User: The target is the ribonuclease P protein component from a Patescibacteria bacterium.

Target sequence: MLPQENRLRQDRDFKRVHRQGRFAGFGFLSLKKVPNQLPDSRLAFLVGLKVSKKAVLRNQVKRRLREATRKHLRELKSGFDVVVFVRPEIAEKSYQDIEECLMRLFAKAQLIKSNNGEKSENY

Starting nanobody, numbered sequentially: QVQLQESGGGLVQAGGSLRLSCAASERIDESLVVGWFRQGPGKEREFAAAIIGFGGITYYADSVKGRFTISRDNDKNTVYLQMNSLKPDDTAVYYCAAQDYPGLPPVGDPSEYDYWGQGTQVTVSS

Predicted structure:
């Protein structure tokens, strides 16, 4: 379960992400993100009817996405509002597959904190 | 499959009001876009209004803006189209339709909607 400060819930914030958010996709996951000027990043997870008509199964997928995010929360940049949405094949994926795809998506979307890094060049 | 059922159509005099309902057989949650389309006599099906589940973001065709209001009740799995100041030109079969949120603003393209109701007739007499 995500901490309360990391949950995106307000209609006005959803409108801003929808209208101004930057898109990224990887595998069976996609997201839109927008800066929020808050100390924390906030996330919402959308699981549509093409994944399953049964609410129980859609809620299971949402829980897996939230848990994978919570597990890696320290690795995520702060200050973004993020909406994650899914393709139907997620219904057939293991938790490990979902976790891996989600972290790859966050990396592609530049939502993973940088280490103030080593450069390897000319040596 | 999701089943959508429209209700609330009927005969009304010009200037009157009707409220259409679209009930879903399963929970309509924040991940859906629900739209209303209409097809008048001898016309092609056209977009009227849509609502995005998360955020309650609404879109309207220019021909209905200011007269129609789309809204939803998540607890009842129902989307409403309040139609005011009705004109004879509003006479049509009204269809409820749904799609999963596509990441882009909803457009008035019926081909993007996967689930359709059977339609409800609205007739506006002069």
């Amino acid at each position: 379960m995500l901490p309360q400060e990391n949950r995106l819930r307000q209609d006005r914030d959803f409108k801003r992400v929808h209208r101004q958010g930057r898109f990224a996709g990887f595998g069976f996951l996609s997201l839109k993100k927008v800066p929020n000027q808050l100390p924390d990043s906030r996330l919402a997870f959308l699981v549509g009817l093409k994944v399953s008509k049964k609410a129980v199964l859609r809620n299971q997928v949402k829980r897996r996405l939230r848990e994978a995010t919570r597990k890696h929360l320290r690795e995520l940049k702060s200050g973004f509002d993020v909406v994650v949405f899914v393709r139907p094949e997620i219904a057939e994926k293991s938790y490990q597959d979902i976790e891996e795809c989600l972290m790859r998506l966050f990396a592609k979307a530049q939502l993973i904190k940088s280490n103030n890094g080593e450069k390897s060049e000319n040596y | 499959q999701v089943q959508l059922q429209e209700s609330g159509g009927g005969l009304v005099q010009a200037g009157g009001s009707l409220r259409l309902s679209c009930a879903a057989s399963e929970r309509i949650d924040e991940s859906l876009v629900v739209g209303w389309f209409r097809q008048g006599p001898g016309k092609e099906r056209e977009f009227a209004a849509a609502i995005i589940g998360f955020g309650g973001i609404t879109y309207y065709a220019d021909s209905v803006k200011g007269r129609f209001t789309i809204s939803r009740d998540n607890d009842k799995n129902t989307v409403y189209l309040q139609m005011n100041s009705l004109k004879p030109d509003d006479t049509a079969v009204y269809y409820c339709a749904a799609q999963d949120y596509p990441g882009l603003p909803p457009v008035g393209d019926p081909s993007e909607y996967d689930y359709w109701g059977q339609g409800t007739q609205v007739t506006v007499s002069s």

All structures and binding effects here are computed predictions, not experimental measurements.

What does D29F+P102I+D114Y do to the nanobody?

Reply: This trial is favored by the calculation and becomes the baseline. In CDR1, F29 gives up a salt bridge with target K62. In CDR3, I102 only grazes target F85, as proline did, while Y114 still lies against target K50, with a hydrogen bond replacing the salt bridge. Elsewhere, binder R72 gains a salt bridge with target D11, and the binder's G103 backbone hydrogen-bonds to target H18. These additions may offset the losses, but no single edit can take the credit.

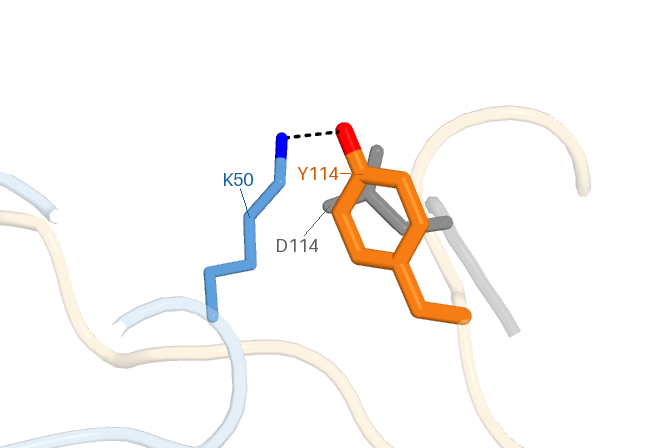
D114Y beside target K50, with the old side chain gray, the new one orange and target residues blue. In every panel, a dashed line is a polar contact in that particular model; a bond that most other predictions lack is treated as absent in the text.

User: What about G56S+I57V?

Reply: It is expected to hurt badly, so the baseline stays. In CDR2, G56 skims target K15 and I57 rests against K15 and H18 on a target helix. The variant has no reliable pose from which to read new contacts. Valine may reach that helix less well, or the loop may need glycine's flexibility.

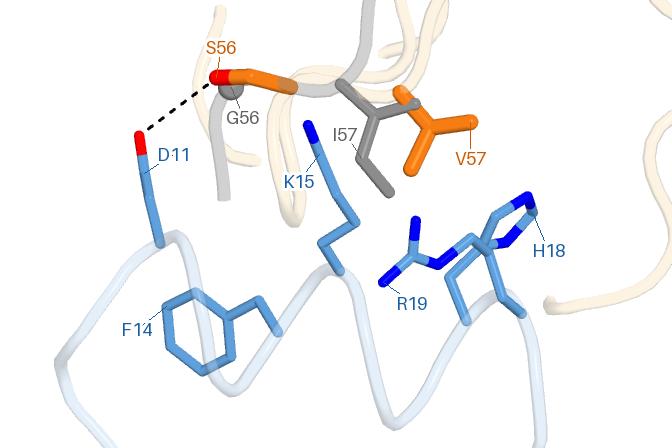
G56S+I57V near target F14, K15 and H18.

User: How does F29D+G56D fare?

Reply: The calculation strongly disfavors it and cannot place it confidently. Binder F29 has no lasting target contact, and the starting design accommodates aspartate there. Suspicion therefore falls on replacing G56, beside target K15, though neither edit is tested alone.

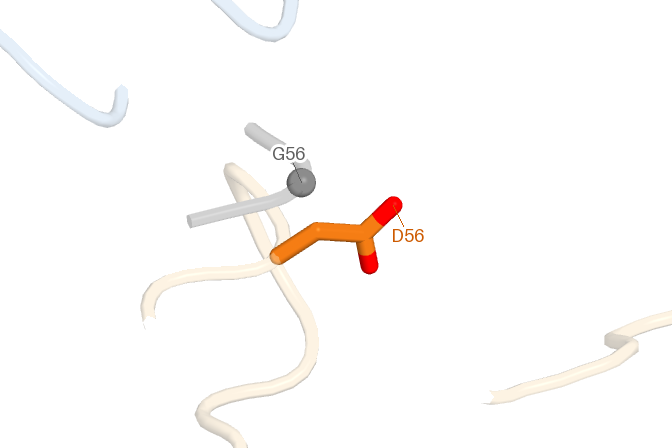
G56D, with no target residue close enough to be drawn.

User: And D100V+Y115V, in CDR3?

Reply: Expect a much weaker binder, with no dependable pose. Binder D100 sits against target G48 and K50 and hydrogen-bonds to the backbone of L49 and K50, while binder Y115 leans on target L49 and K53. Valine's side chain cannot hydrogen-bond and covers less surface than tyrosine's, so both edits could cost something.

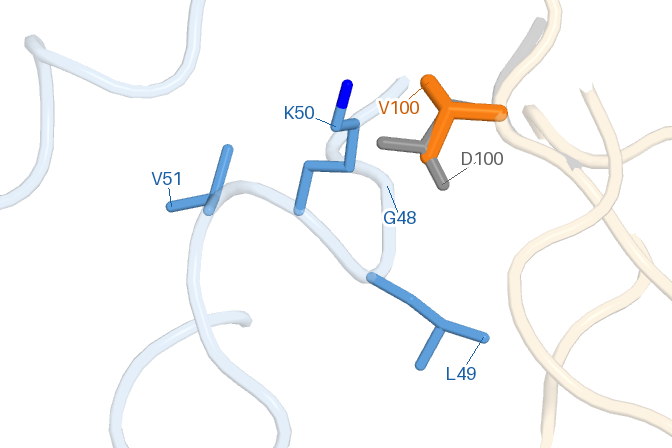
D100V near target G48, L49 and K50, laid onto the earlier design's pose.

User: What happens with F54P+I57V+D100Y?

Reply: The combination is heavily disfavored by the calculation, and its placement is uncertain. In the baseline, CDR2's F54 covers target F14 and L46, I57 meets target K15 and H18, and D100 holds the target backbone. Proline may distort CDR2, valine shortens a hydrophobic contact, and tyrosine may be too bulky at 100.

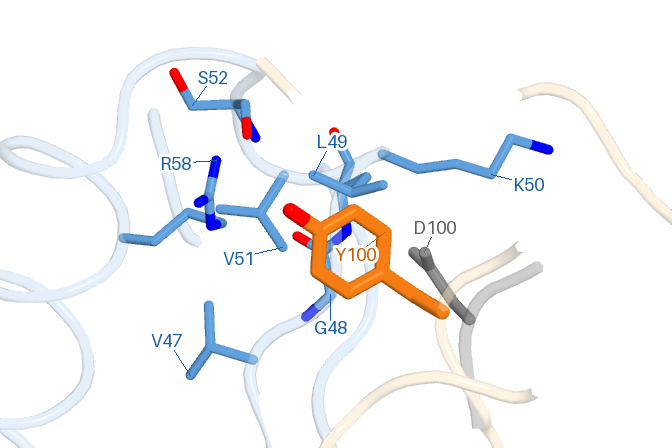
D100Y near target G48, L49 and K50, laid onto the earlier design's pose.

User: How about E26Q+D100N+Y115N?

Reply: These edits are expected to hurt considerably, and no convincing pose emerges. CDR1's E26 forms a salt bridge with target R58, which neutral glutamine cannot make. N100 removes another negative charge near target K50, and N115 removes the ring against target L49 and K53. Any of these losses could contribute.

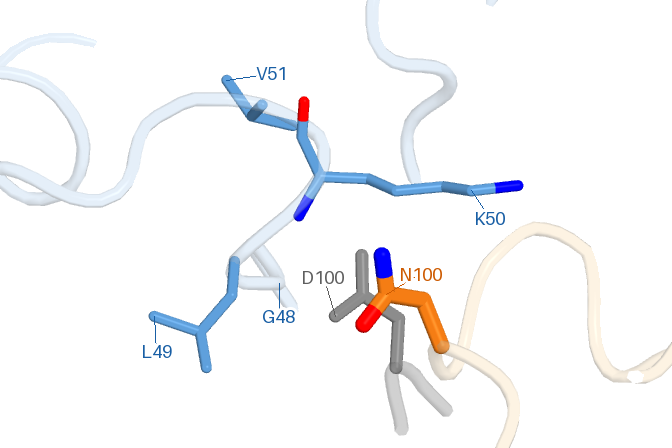
D100N beside target G48, L49 and K50.

User: What comes of D100T+Y101R?

Reply: A far weaker binder is expected, without a trustworthy pose. CDR3's Y101 hydrogen-bonds to target H18 and nestles against H18, L46 and F85. Arginine probably suits that largely hydrophobic patch poorly, and threonine may not reproduce D100's bonds to the target backbone.

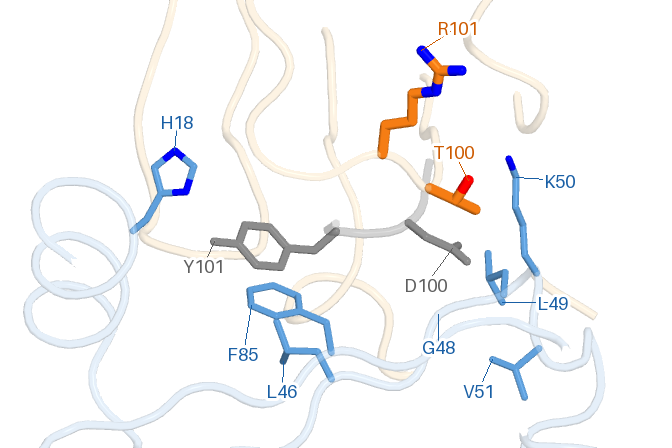
D100T+Y101R among target H18, L46, L49, K50 and F85.

User: What does L104Y+G108P do?

Reply: The calculation favors it, and both CDR3 edits join the baseline. L104 only brushes target H18, whereas Y104 lies against F23 on a target strand, plausibly a good aromatic pairing. Position 108 has no persistent target contact before or after, though proline might stiffen the loop. Binder P105 gains contact with target H18, while binder S31 loses its contact with target L46 and G103 its bond to H18. The two edits' contributions cannot be separated.

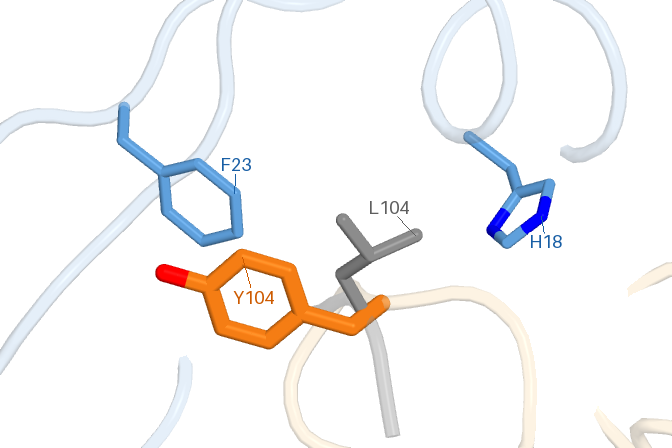
L104Y with target H18 and F23.

User: And F54I+Y114D?

Reply: This pair is expected to help and is carried into the baseline. Binder I54 keeps phenylalanine's contacts with target F14 and L46 but drops one with V83. Restoring D114 trades tyrosine's hydrogen bond and packing for a salt bridge with target K50. Binder Q1 now meets target K53, I28 meets R58, and E30 forms a salt bridge with K62. The nanobody may be settling into a better fit, through either edit or both.

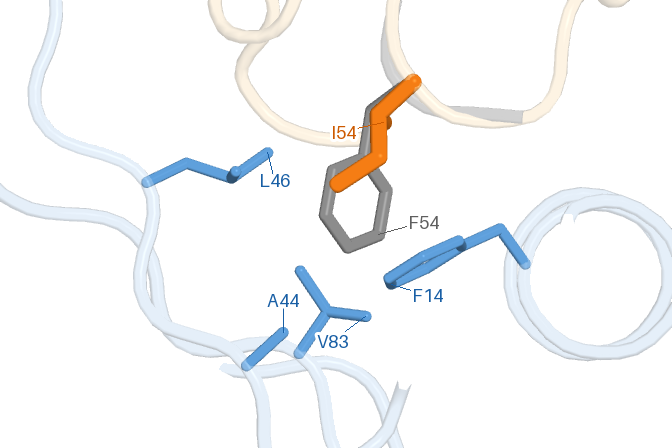
F54I near target F14, L46 and V83.

User: What is the outcome for G55Y+D100L+I102V?

Reply: It is strongly disfavored by the calculation, which finds no settled pose. CDR2's G55 lies just within reach of target D11, F14 and K15, where tyrosine could crowd the helix. Leucine cannot make D100's side-chain hydrogen bonds. Binder I102 only grazes target F23 and F85, so trimming it seems the least likely cause.

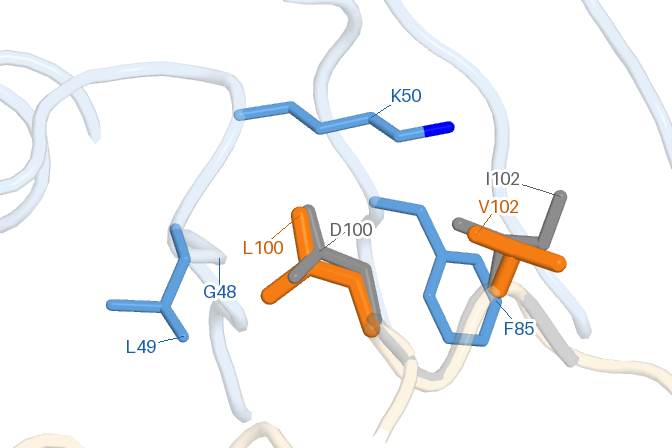
D100L+I102V near target G48, L49, K50 and F85, laid onto the earlier design's pose.

User: How does S31M+P105Y compare?

Reply: It is expected to bind much more weakly, and its pose is unresolved. CDR1's S31 hydrogen-bonds to the backbone of target V47, and CDR3's P105 rests on target H18. Methionine lacks serine's hydroxyl, and both replacements add bulk where space may be limited.

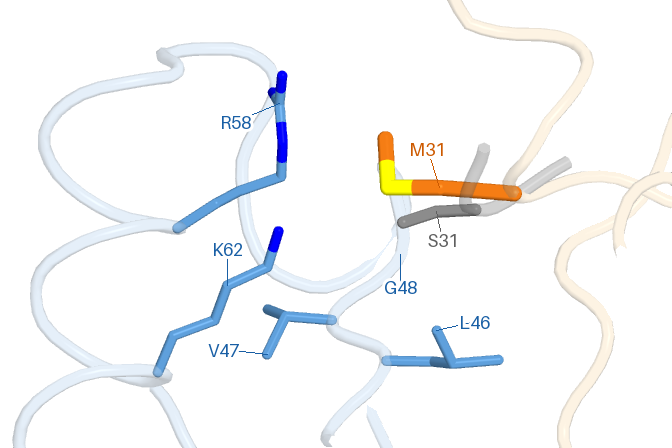
S31M near target L46, V47 and G48.

User: What about I54V+G103S?

Reply: The calculation disfavors this by a wide margin and gives no secure placement. Valine could fill less of the space binder I54 occupies against target F14 and L46. Binder G103 hydrogen-bonds to target K32 through its backbone, which serine also has, so any harm there might come from crowding or an altered loop shape.

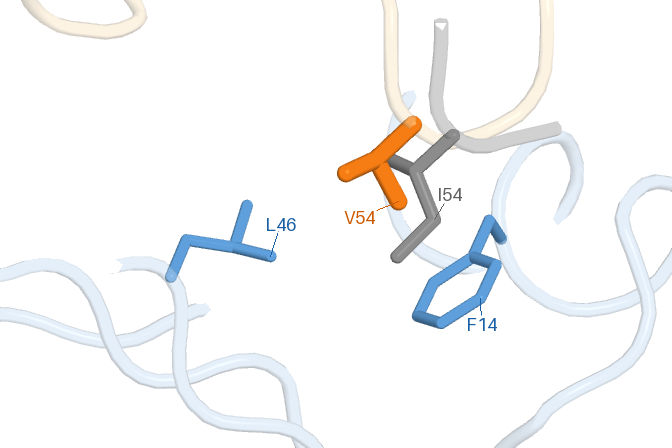
I54V beside target F14 and L46.

User: And I54V+Y101R?

Reply: A much weaker binder is expected, again without a credible pose. Binder I54 and Y101 both touch target L46, and Y101 also engages H18 and F85, so the pair may undermine one hydrophobic patch from two sides. Each edit has also fared poorly with another partner, which is suggestive but isolates neither.

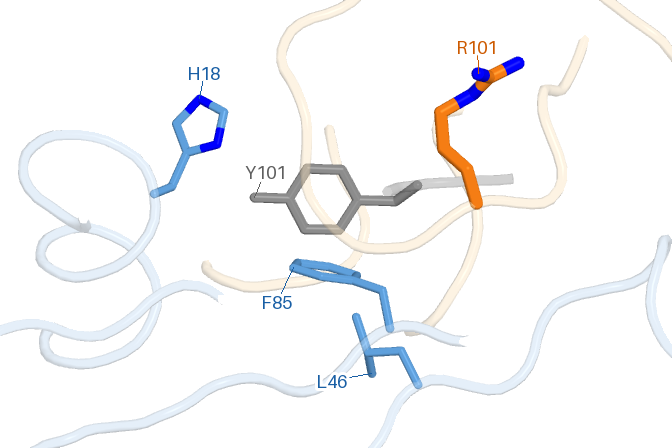
Y101R near target H18, L46 and F85, laid onto the earlier design's pose.

User: What does D100N+Y104W give?

Reply: It is expected to hurt a great deal. Yet binder N100 keeps aspartate's contacts with target G48 and K50 and its bonds to the L49 and K50 backbone. Binder W104 keeps target F23 and adds K32, while binder I52 loses target H18. These contacts do not explain so large a drop, though the lost charge near K50 or tryptophan's bulk might.

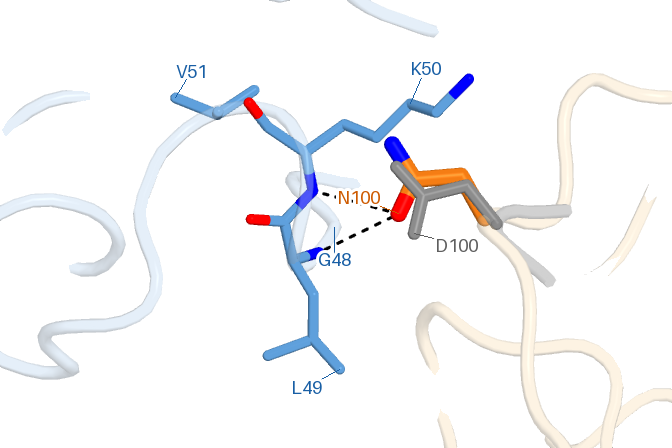
D100N next to target G48, L49 and K50.

User: How does G55R+D100N fare?

Reply: The calculation sharply disfavors it, leaving the pose in doubt and the baseline unchanged. Arginine replaces a glycine close to target D11, F14 and K15, where it could clash or be repelled by K15. Since N100 can retain the bonds to the target backbone, R55 may explain the uncertain pose, although losing D100's charge could also hurt.

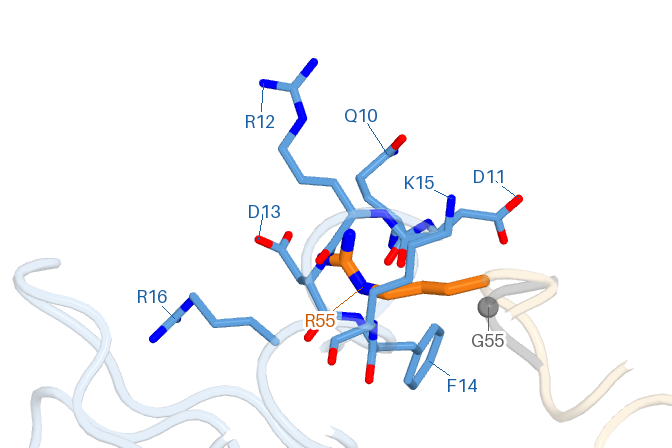
G55R near target D11, F14 and K15.

User: Which design is best overall, and what does this target want?

Reply: The best carries D29F+F54I+P102I+L104Y+G108P, with position 114 back to aspartate. It is expected to be a far stronger binder than the start, and its modelled interface is confident.

Final sequence: QVQLQESGGGLVQAGGSLRLSCAASERIFESLVVGWFRQGPGKEREFAAAIIGIGGITYYADSVKGRFTISRDNDKNTVYLQMNSLKPDDTAVYYCAAQDYIGYPPVPDPSEYDYWGQGTQVTVSS

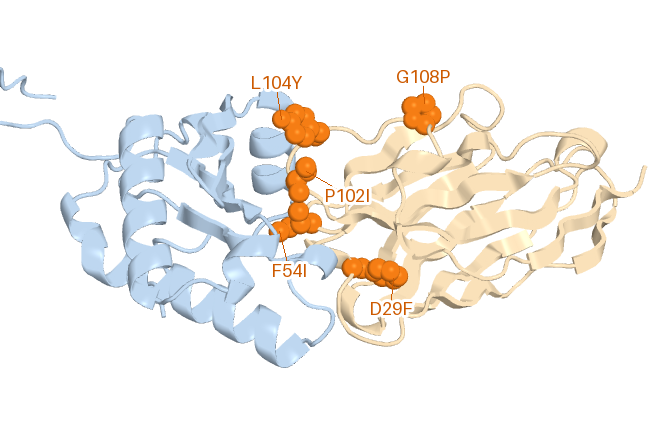
The final complex, with the target pale blue, the binder pale orange and side chains that differ from the start as orange spheres.

The predictions favor acidic binder residues facing the target's positive charges: E26 at R58, E30 at K62 and D114 at K50, with binder R72 answering target D11. They also favor keeping D100 and S31 as hydrogen-bonding partners for the target backbone at L49, K50 and V47.

Hydrophobic and aromatic side chains supply much of the rest. Binder I54 covers target F14 and L46, Y101 spans H18, L46 and F85, and Y104 meets F23. Binder I52, I57, Y59 and P105 surround target H18, while V2, I28, L32 and Y115 gather around target L49.

The predictions argue against replacing binder D100, putting arginine at 101, shrinking I54, I57 or Y115, or adding bulk at S31, P105 and glycines 55, 56 and 103. Every trial combines edits, so these preferences are inferences from combinations.